The binder covers a surface of complement C1q tumor necrosis factor-related protein 4-like, from Pteriomorphia, where short strands meet asparagine-rich loops. The strands offer valines, a tryptophan and aspartates. The 84-residue minibinder lays its first helix across this patch, with further contacts from its second and third helices. Every structure and every effect on binding described here is predicted by computation, not measured.

Target sequence, possibly a single domain: MALEADKTEFNARQSKVSALEADMTKEKKILAFVAEVSNNIVNPANNVHIVFDHSILNIGNNYNSRNGVSVAPIPGLYHFAVEITALPQSTGHVLHVRIMKNNEPVAVTFMDGNTNLFLRGTASVVLQLNTGDDVWCKTESIWGSNIINGGSTLSTFSGFLIQAV

Starting design: SITRAERAVSKLVLLHFAASAAGVDPEALRKASERAIEEIAETGEREDAIREVRRQLRELSKFKEEWARAAQERLRILLRKVRQ

Each candidate is made from the best design so far and compared with it. All mutations are in the binder.

## Candidate 1: positions 14 and 55

The mutations are leucine 14 to tyrosine and arginine 55 to glutamine. Leu14, in the first helix, rests against target Asn62, Tyr63, Asn64 and Val71; Arg55, in the third, lies against the like-charged target Arg66. By the model, this candidate is less likely to bind. It has no reliable pose, though tyrosine may be too bulky for the leucine's place.

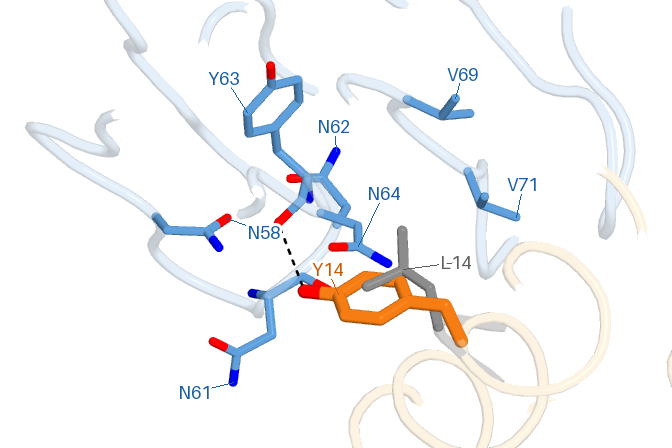
Leucine 14 to tyrosine near target Asn62, Tyr63, Asn64 and Val71, with the old side chain gray, the new one orange and target residues blue. These views use one predicted model apiece and draw its polar contacts as dashes; the text goes by what most predictions agree on, which may be fewer bonds.

## Candidate 2: positions 32 and 52

Alanine 32 to tyrosine comes with glutamate 52 to proline. Ala32, in the second helix, touches target Thr131, and Glu52, in the third, forms a salt bridge with target Arg66. The model finds binding far less likely and cannot place the binder with confidence. Proline removes the charge and may distort the helix, while tyrosine may crowd the target.

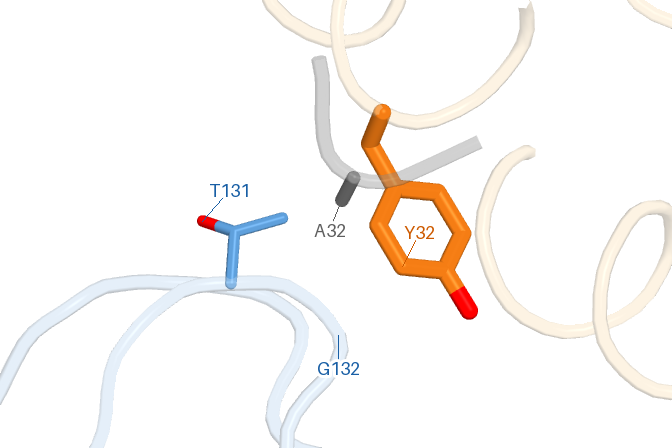
Alanine 32 to tyrosine beside target Thr131 and Gly132.

## Candidate 3: positions 23 and 32

This candidate changes glycine 23 to aspartate and alanine 32 to isoleucine. Gly23, in a loop, grazes target Lys29, while Ala32 meets target Thr131. Predicted binding becomes less likely, and no dependable pose emerges. The loop may need glycine's flexibility, or position 32 may lack room for a branched side chain.

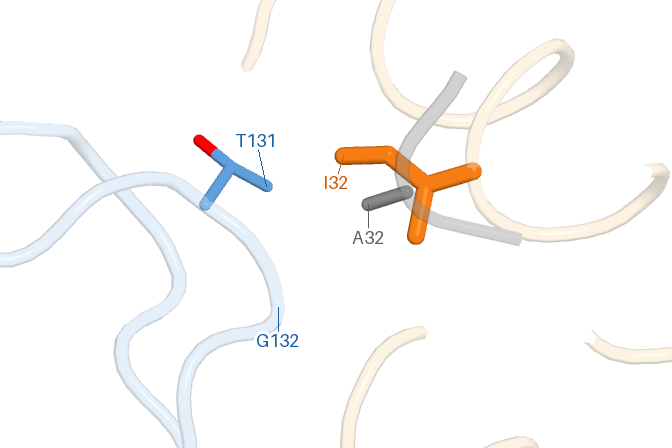
Alanine 32 to isoleucine beside target Thr131 and Gly132.

## Candidate 4: positions 7 and 24

Arginine 7 to leucine is paired with valine 24 to arginine. Arg7, in the first helix, lies along target His49, Val69 and Trp136; the loop residue Val24 touches target Ile74. The result is far less likely to bind, by the model, so the starting design stays. Without a trustworthy pose, the cause could be leucine's shorter reach, a bulky charge beside target Ile74, or both.

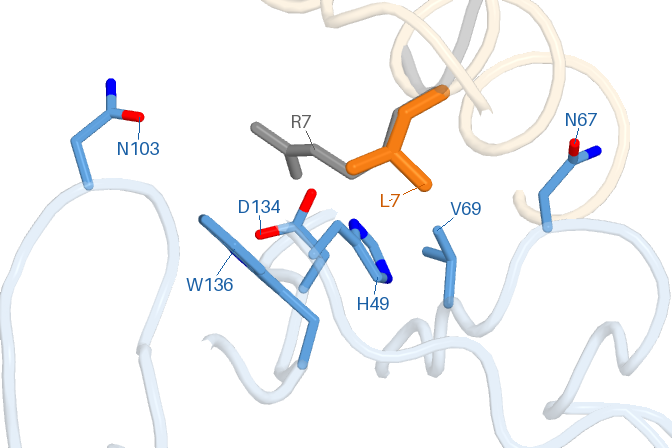
Arginine 7 to leucine, overlaid on the earlier design's pose, near target His49, Val69 and Trp136.

## Candidate 5: positions 17 and 24

Here the mutations are phenylalanine 17 to aspartate and valine 24 to alanine. Phe17, in the first helix, leans on target Asn61, and Val24 on target Ile74. The model rates this candidate far more likely to bind, and it becomes the best design so far.

Asp17 keeps the contact with target Asn61 and adds a hydrogen bond to it. Ala24 only brushes target Pro73 and Ile74, and binder Lys11 loses contact with target Val71. A carboxylate plausibly suits the asparagine's amide better than an aromatic ring does, but neither mutation is tested alone.

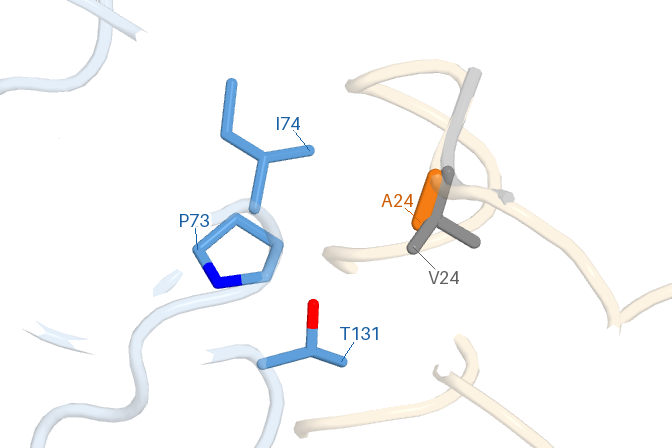
Valine 24 to alanine near target Pro73, Ile74 and Thr131.

## Candidate 6: positions 11 and 36

Lysine 11 to arginine accompanies alanine 36 to isoleucine. Lys11, in the first helix, touches target Val69 and forms a salt bridge with target Asp134; Ala36, in the second, has no lasting target contact. Binding is more likely in the model, and both mutations are carried forward.

Arg11 keeps the salt bridge, touches target Val71 and hydrogen-bonds to the backbone of target Gly132, which Ile36 just reaches. Binder Leu14 gains contact with target Val69 and Ser70. Arginine's broad charged head may serve neighboring acceptors at once, while isoleucine may fill space at the edge.

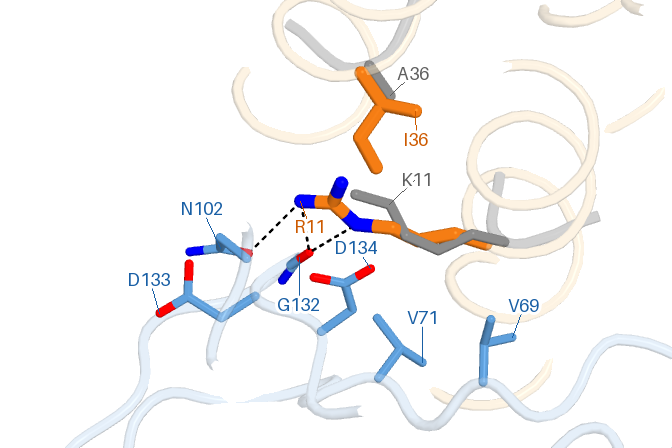
Lysine 11 to arginine and alanine 36 to isoleucine, with target Val71, Gly132 and Asp134.

## Candidate 7: position 2

Isoleucine 2 to glycine removes a loop side chain that skims target Val51, Arg66 and Asn67. By the model, the candidate is about as likely to bind, and it is not kept. Gly2 makes no steady contact and binder Arg11 loses its bond to target Gly132. New contacts may compensate: the backbone of binder Ser1 bonds to target Asn67, and binder Ala22 meets target Ile74.

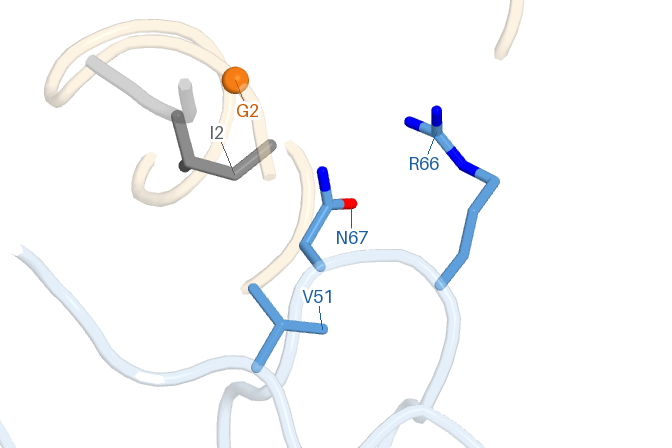
Isoleucine 2 to glycine near target Val51, Arg66 and Asn67.

## Candidate 8: positions 14 and 28

This candidate combines leucine 14 to asparagine with alanine 28 to threonine. Leu14 spans target Asn62 to Asn64 and Val69 to Val71; Ala28, in the second helix, touches target Thr131. The pair makes binding less likely, according to the model.

Asn14 hydrogen-bonds to target Asn64 but gives up the leucine's other contacts, while Thr28 still meets target Thr131. Among other shifts, binder Arg35 gains a salt bridge with target Asp133 and binder Glu52 loses its own with target Arg66. Lost nonpolar packing is a likely cause, though the threonine may contribute.

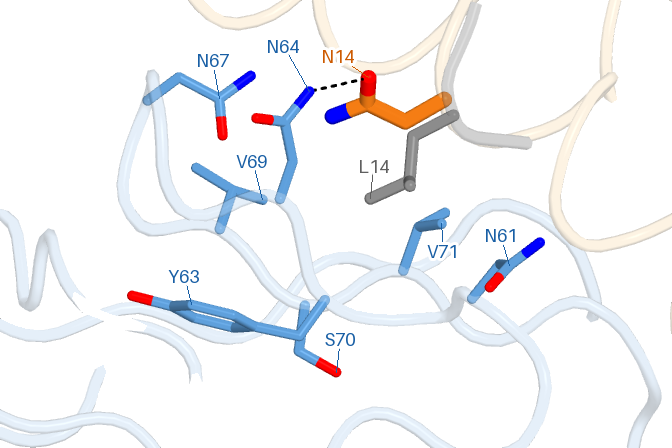
Leucine 14 to asparagine among target Tyr63, Asn64, Val69 and Val71.

## Candidate 9: position 36

Isoleucine 36 to valine trims a side chain that lightly touches target Gly132. The modelled candidate is less likely to bind. Val36 has no stable target contact, although binder Arg11 gains one with target Val69. Isoleucine's extra carbon seems to matter more than its faint contact suggests, perhaps by supporting the binder's own packing.

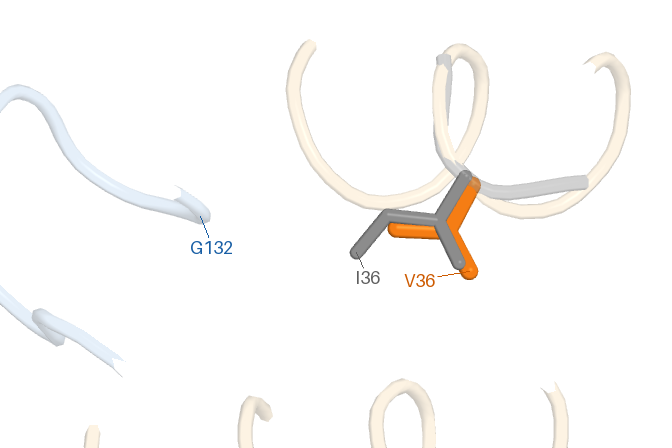
Isoleucine 36 to valine beside target Gly132.

## Candidate 10: positions 19 and 36

Alanine 19 to serine is made together with isoleucine 36 to glutamate. Ala19, in the first helix, grazes target Pro73, as Ile36 does target Gly132. The model judges binding far less likely and settles on no clear pose. Both mutations put polar groups in nonpolar positions, where they may lose water without finding a partner.

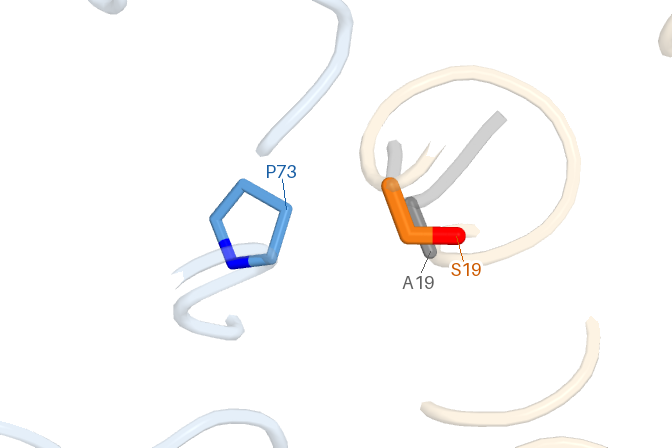
Alanine 19 to serine beside target Pro73.

## Candidate 11: positions 14 and 22

The mutations are leucine 14 to isoleucine and alanine 22 to tyrosine. Leu14 covers the patch around target Tyr63 and Val71. Ala22, ending the first helix, touches target Pro73 and bonds through its backbone to target Lys29. The predicted likelihood of binding is essentially unchanged, and neither mutation is kept.

Ile14 retains both target valines but loses target Tyr63 and Ser70. Tyr22 bonds to the backbone of target Lys26 and lies against target Lys29, Leu31, Ile74 and Leu161, while binder Arg11 loses its salt bridge. Gains and losses may cancel.

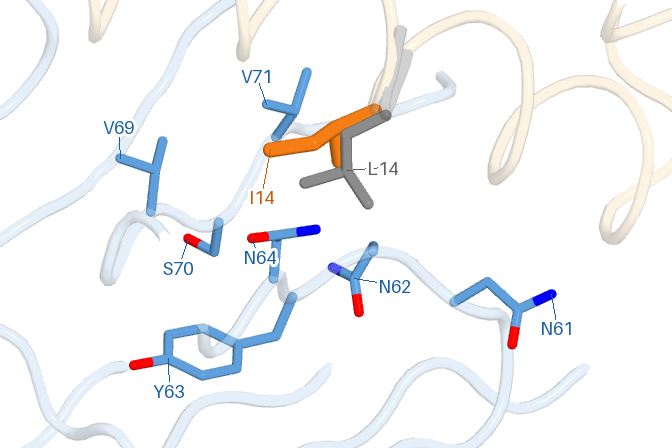
Leucine 14 to isoleucine among target Asn62, Tyr63, Asn64, Val69 and Val71.

## Candidate 12: positions 36 and 55

Isoleucine 36 to asparagine joins arginine 55 to tryptophan. Ile36 brushes target Gly132, and Arg55 sits against target Arg66. This candidate is far less likely to bind, by the model.

Asn36 has no steady target contact, and Trp55 still meets target Arg66. Binder Leu14 loses target Val69, and binder Asp17 its hydrogen bond to target Asn61. Removing the like charge does not rescue the pair; the valine result suggests that losing Ile36 is part of the cost.

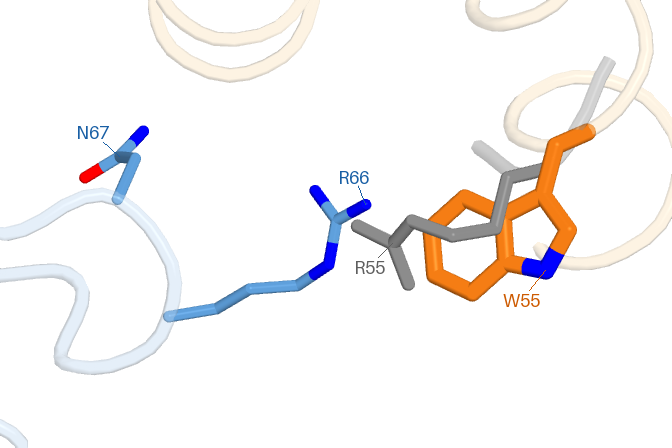
Arginine 55 to tryptophan near target Arg66 and Asn67.

## Candidate 13: position 6

Glutamate 6 to isoleucine alters a first-helix residue in faint contact with target Asn67. The model makes this candidate more likely to bind, and it becomes the best design so far.

Ile6 touches that asparagine just as faintly, so its own contact does not explain the gain. Binder Ile2 now meets target His49, binder Arg7 hydrogen-bonds to target Asn103, and binder Glu52 trades its salt bridge with target Arg66 for a hydrogen bond to target Asn67. The benefit may come through these neighbors.

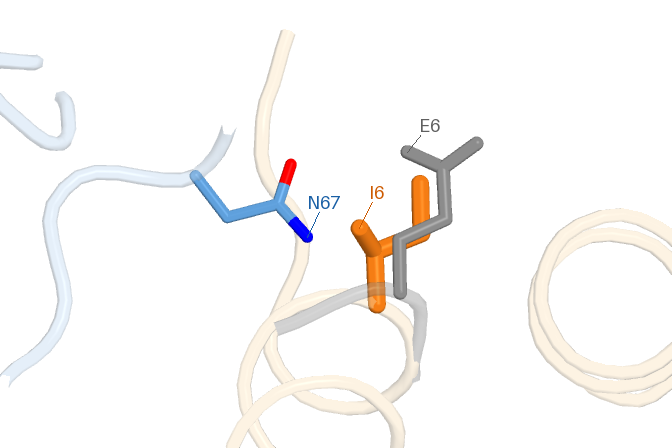
Glutamate 6 to isoleucine beside target Asn67.

## Candidate 14: position 10

Serine 10 to tyrosine replaces a small first-helix residue that hydrogen-bonds to target Asn67. Binding comes out less likely in the model. Tyr10 touches the asparagine without bonding to it, and binder Glu52 loses its bond there too. The ring probably carries the hydroxyl too far out to stand in for serine's.

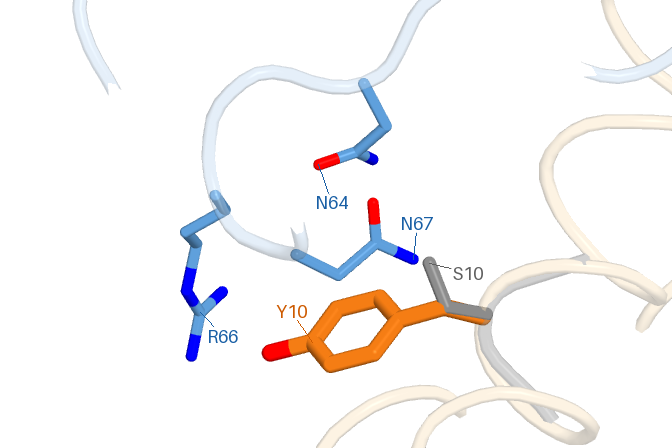
Serine 10 to tyrosine near target Asn64, Arg66 and Asn67.

## Candidate 15: position 32

Alanine 32 to tyrosine is now made alone, where Ala32 rests on target Thr131. By the model, the candidate is far less likely to bind. Tyr32 still touches the threonine, but binder Ala28 no longer does, while binder Arg11 gains target Val71. The large ring may prop the second helix away from the surface, which would also fit candidates 2 and 3.

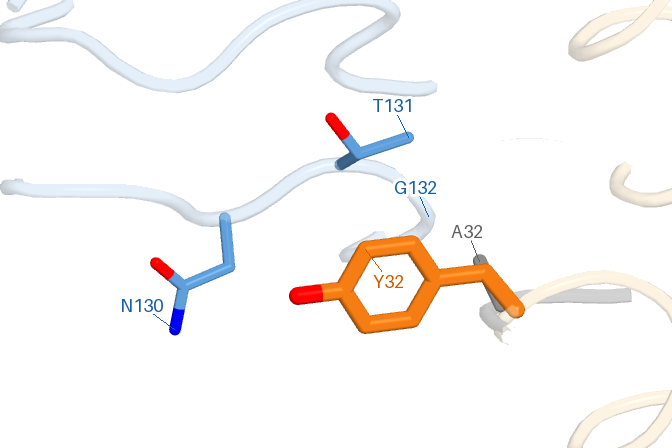
Alanine 32 to tyrosine near target Asn130, Thr131 and Gly132.

## Candidate 16: position 11

Arginine 11 to glutamate reverses a charge. In the best design so far, Arg11 forms a salt bridge with target Asp134 and hydrogen-bonds to target Asn102 and the backbone of target Gly132. The model rates binding far less likely and yields no reliable pose. Glutamate cannot donate those hydrogen bonds and probably repels the aspartate.

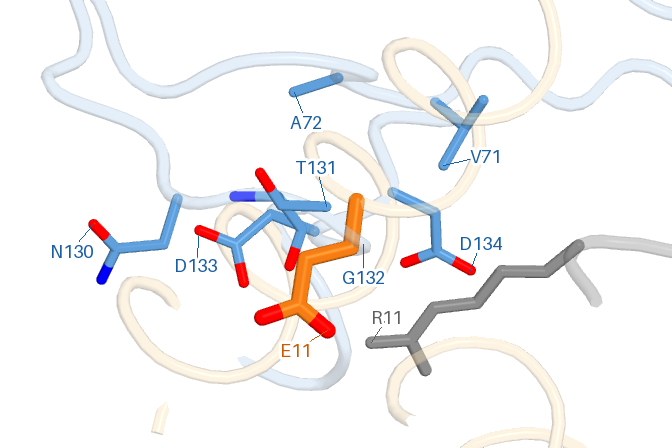
Arginine 11 to glutamate, overlaid on the earlier design's pose, near target Gly132, Asp133 and Asp134.

## Candidate 17: positions 17 and 19

Aspartate 17 to asparagine is combined with alanine 19 to leucine. Asp17 hydrogen-bonds to target Asn61, and Ala19 just reaches target Pro73. The candidate is predicted to be far less likely to bind and is not kept. Its pose is uncertain, so contacts cannot separate the causes: leucine may not fit, or the neutral amide may be a poorer partner for target Asn61.

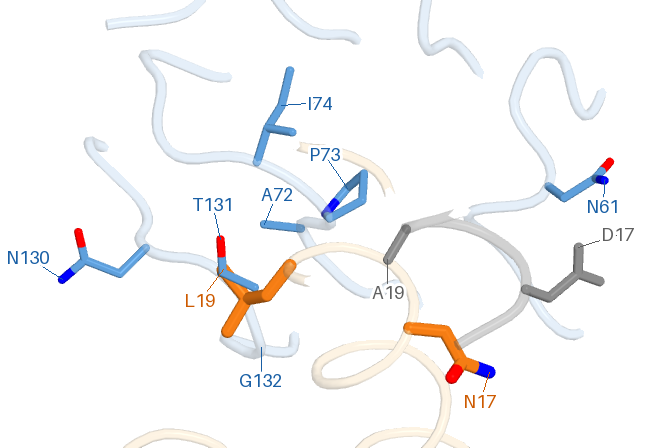
Aspartate 17 to asparagine and alanine 19 to leucine, overlaid on the earlier design's pose, with target Asn61, Pro73 and Ile74.

## The best design and what the target favors

Candidate 13 is the best overall. It differs from the start by Ile6, Arg11, Asp17, Ala24 and Ile36. By the model it is far more likely to bind than the starting design, and its interface is predicted with confidence.

Final design: SITRAIRAVSRLVLLHDAASAAGADPEALRKASERIIEEIAETGEREDAIREVRRQLRELSKFKEEWARAAQERLRILLRKVRQ

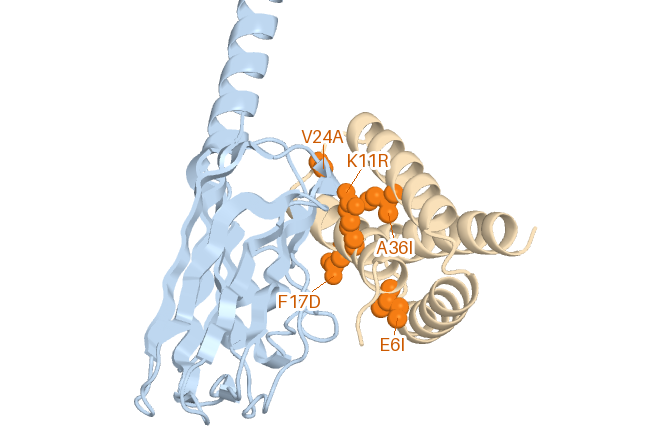
The whole final complex, with the target pale blue, the binder pale orange and side chains that differ from the start as orange spheres.

The predictions favor an interface carried by the binder's first helix. Position 11 suits arginine, facing target Asp134 and the Gly132 backbone. Position 10 suits a small hydrogen-bonding residue at target Asn67, and position 14 a medium aliphatic one between target Tyr63 and the strand valines. Aspartate at 17, facing target Asn61, is favored together with alanine at 24. Binder Arg7 covers target His49, Val69 and Trp136, though it is never changed alone, and binder Leu15 and Ala18 add packing that no candidate probes.

On the second helix, the predictions favor alanine at 32, close against target Thr131, and isoleucine at 36. Both this isoleucine and the one at position 6 matter despite little direct contact, so the rim of the interface deserves attention.

The clearest things to avoid, by the model, are a negative charge at binder position 11, a large ring at 10 or 32, and a shorter side chain at 36. Tyrosine or asparagine at 14, polar residues at 36, replacements for alanine at 19 and proline at 52 also fare poorly in the predictions, but each is seen only alongside another mutation.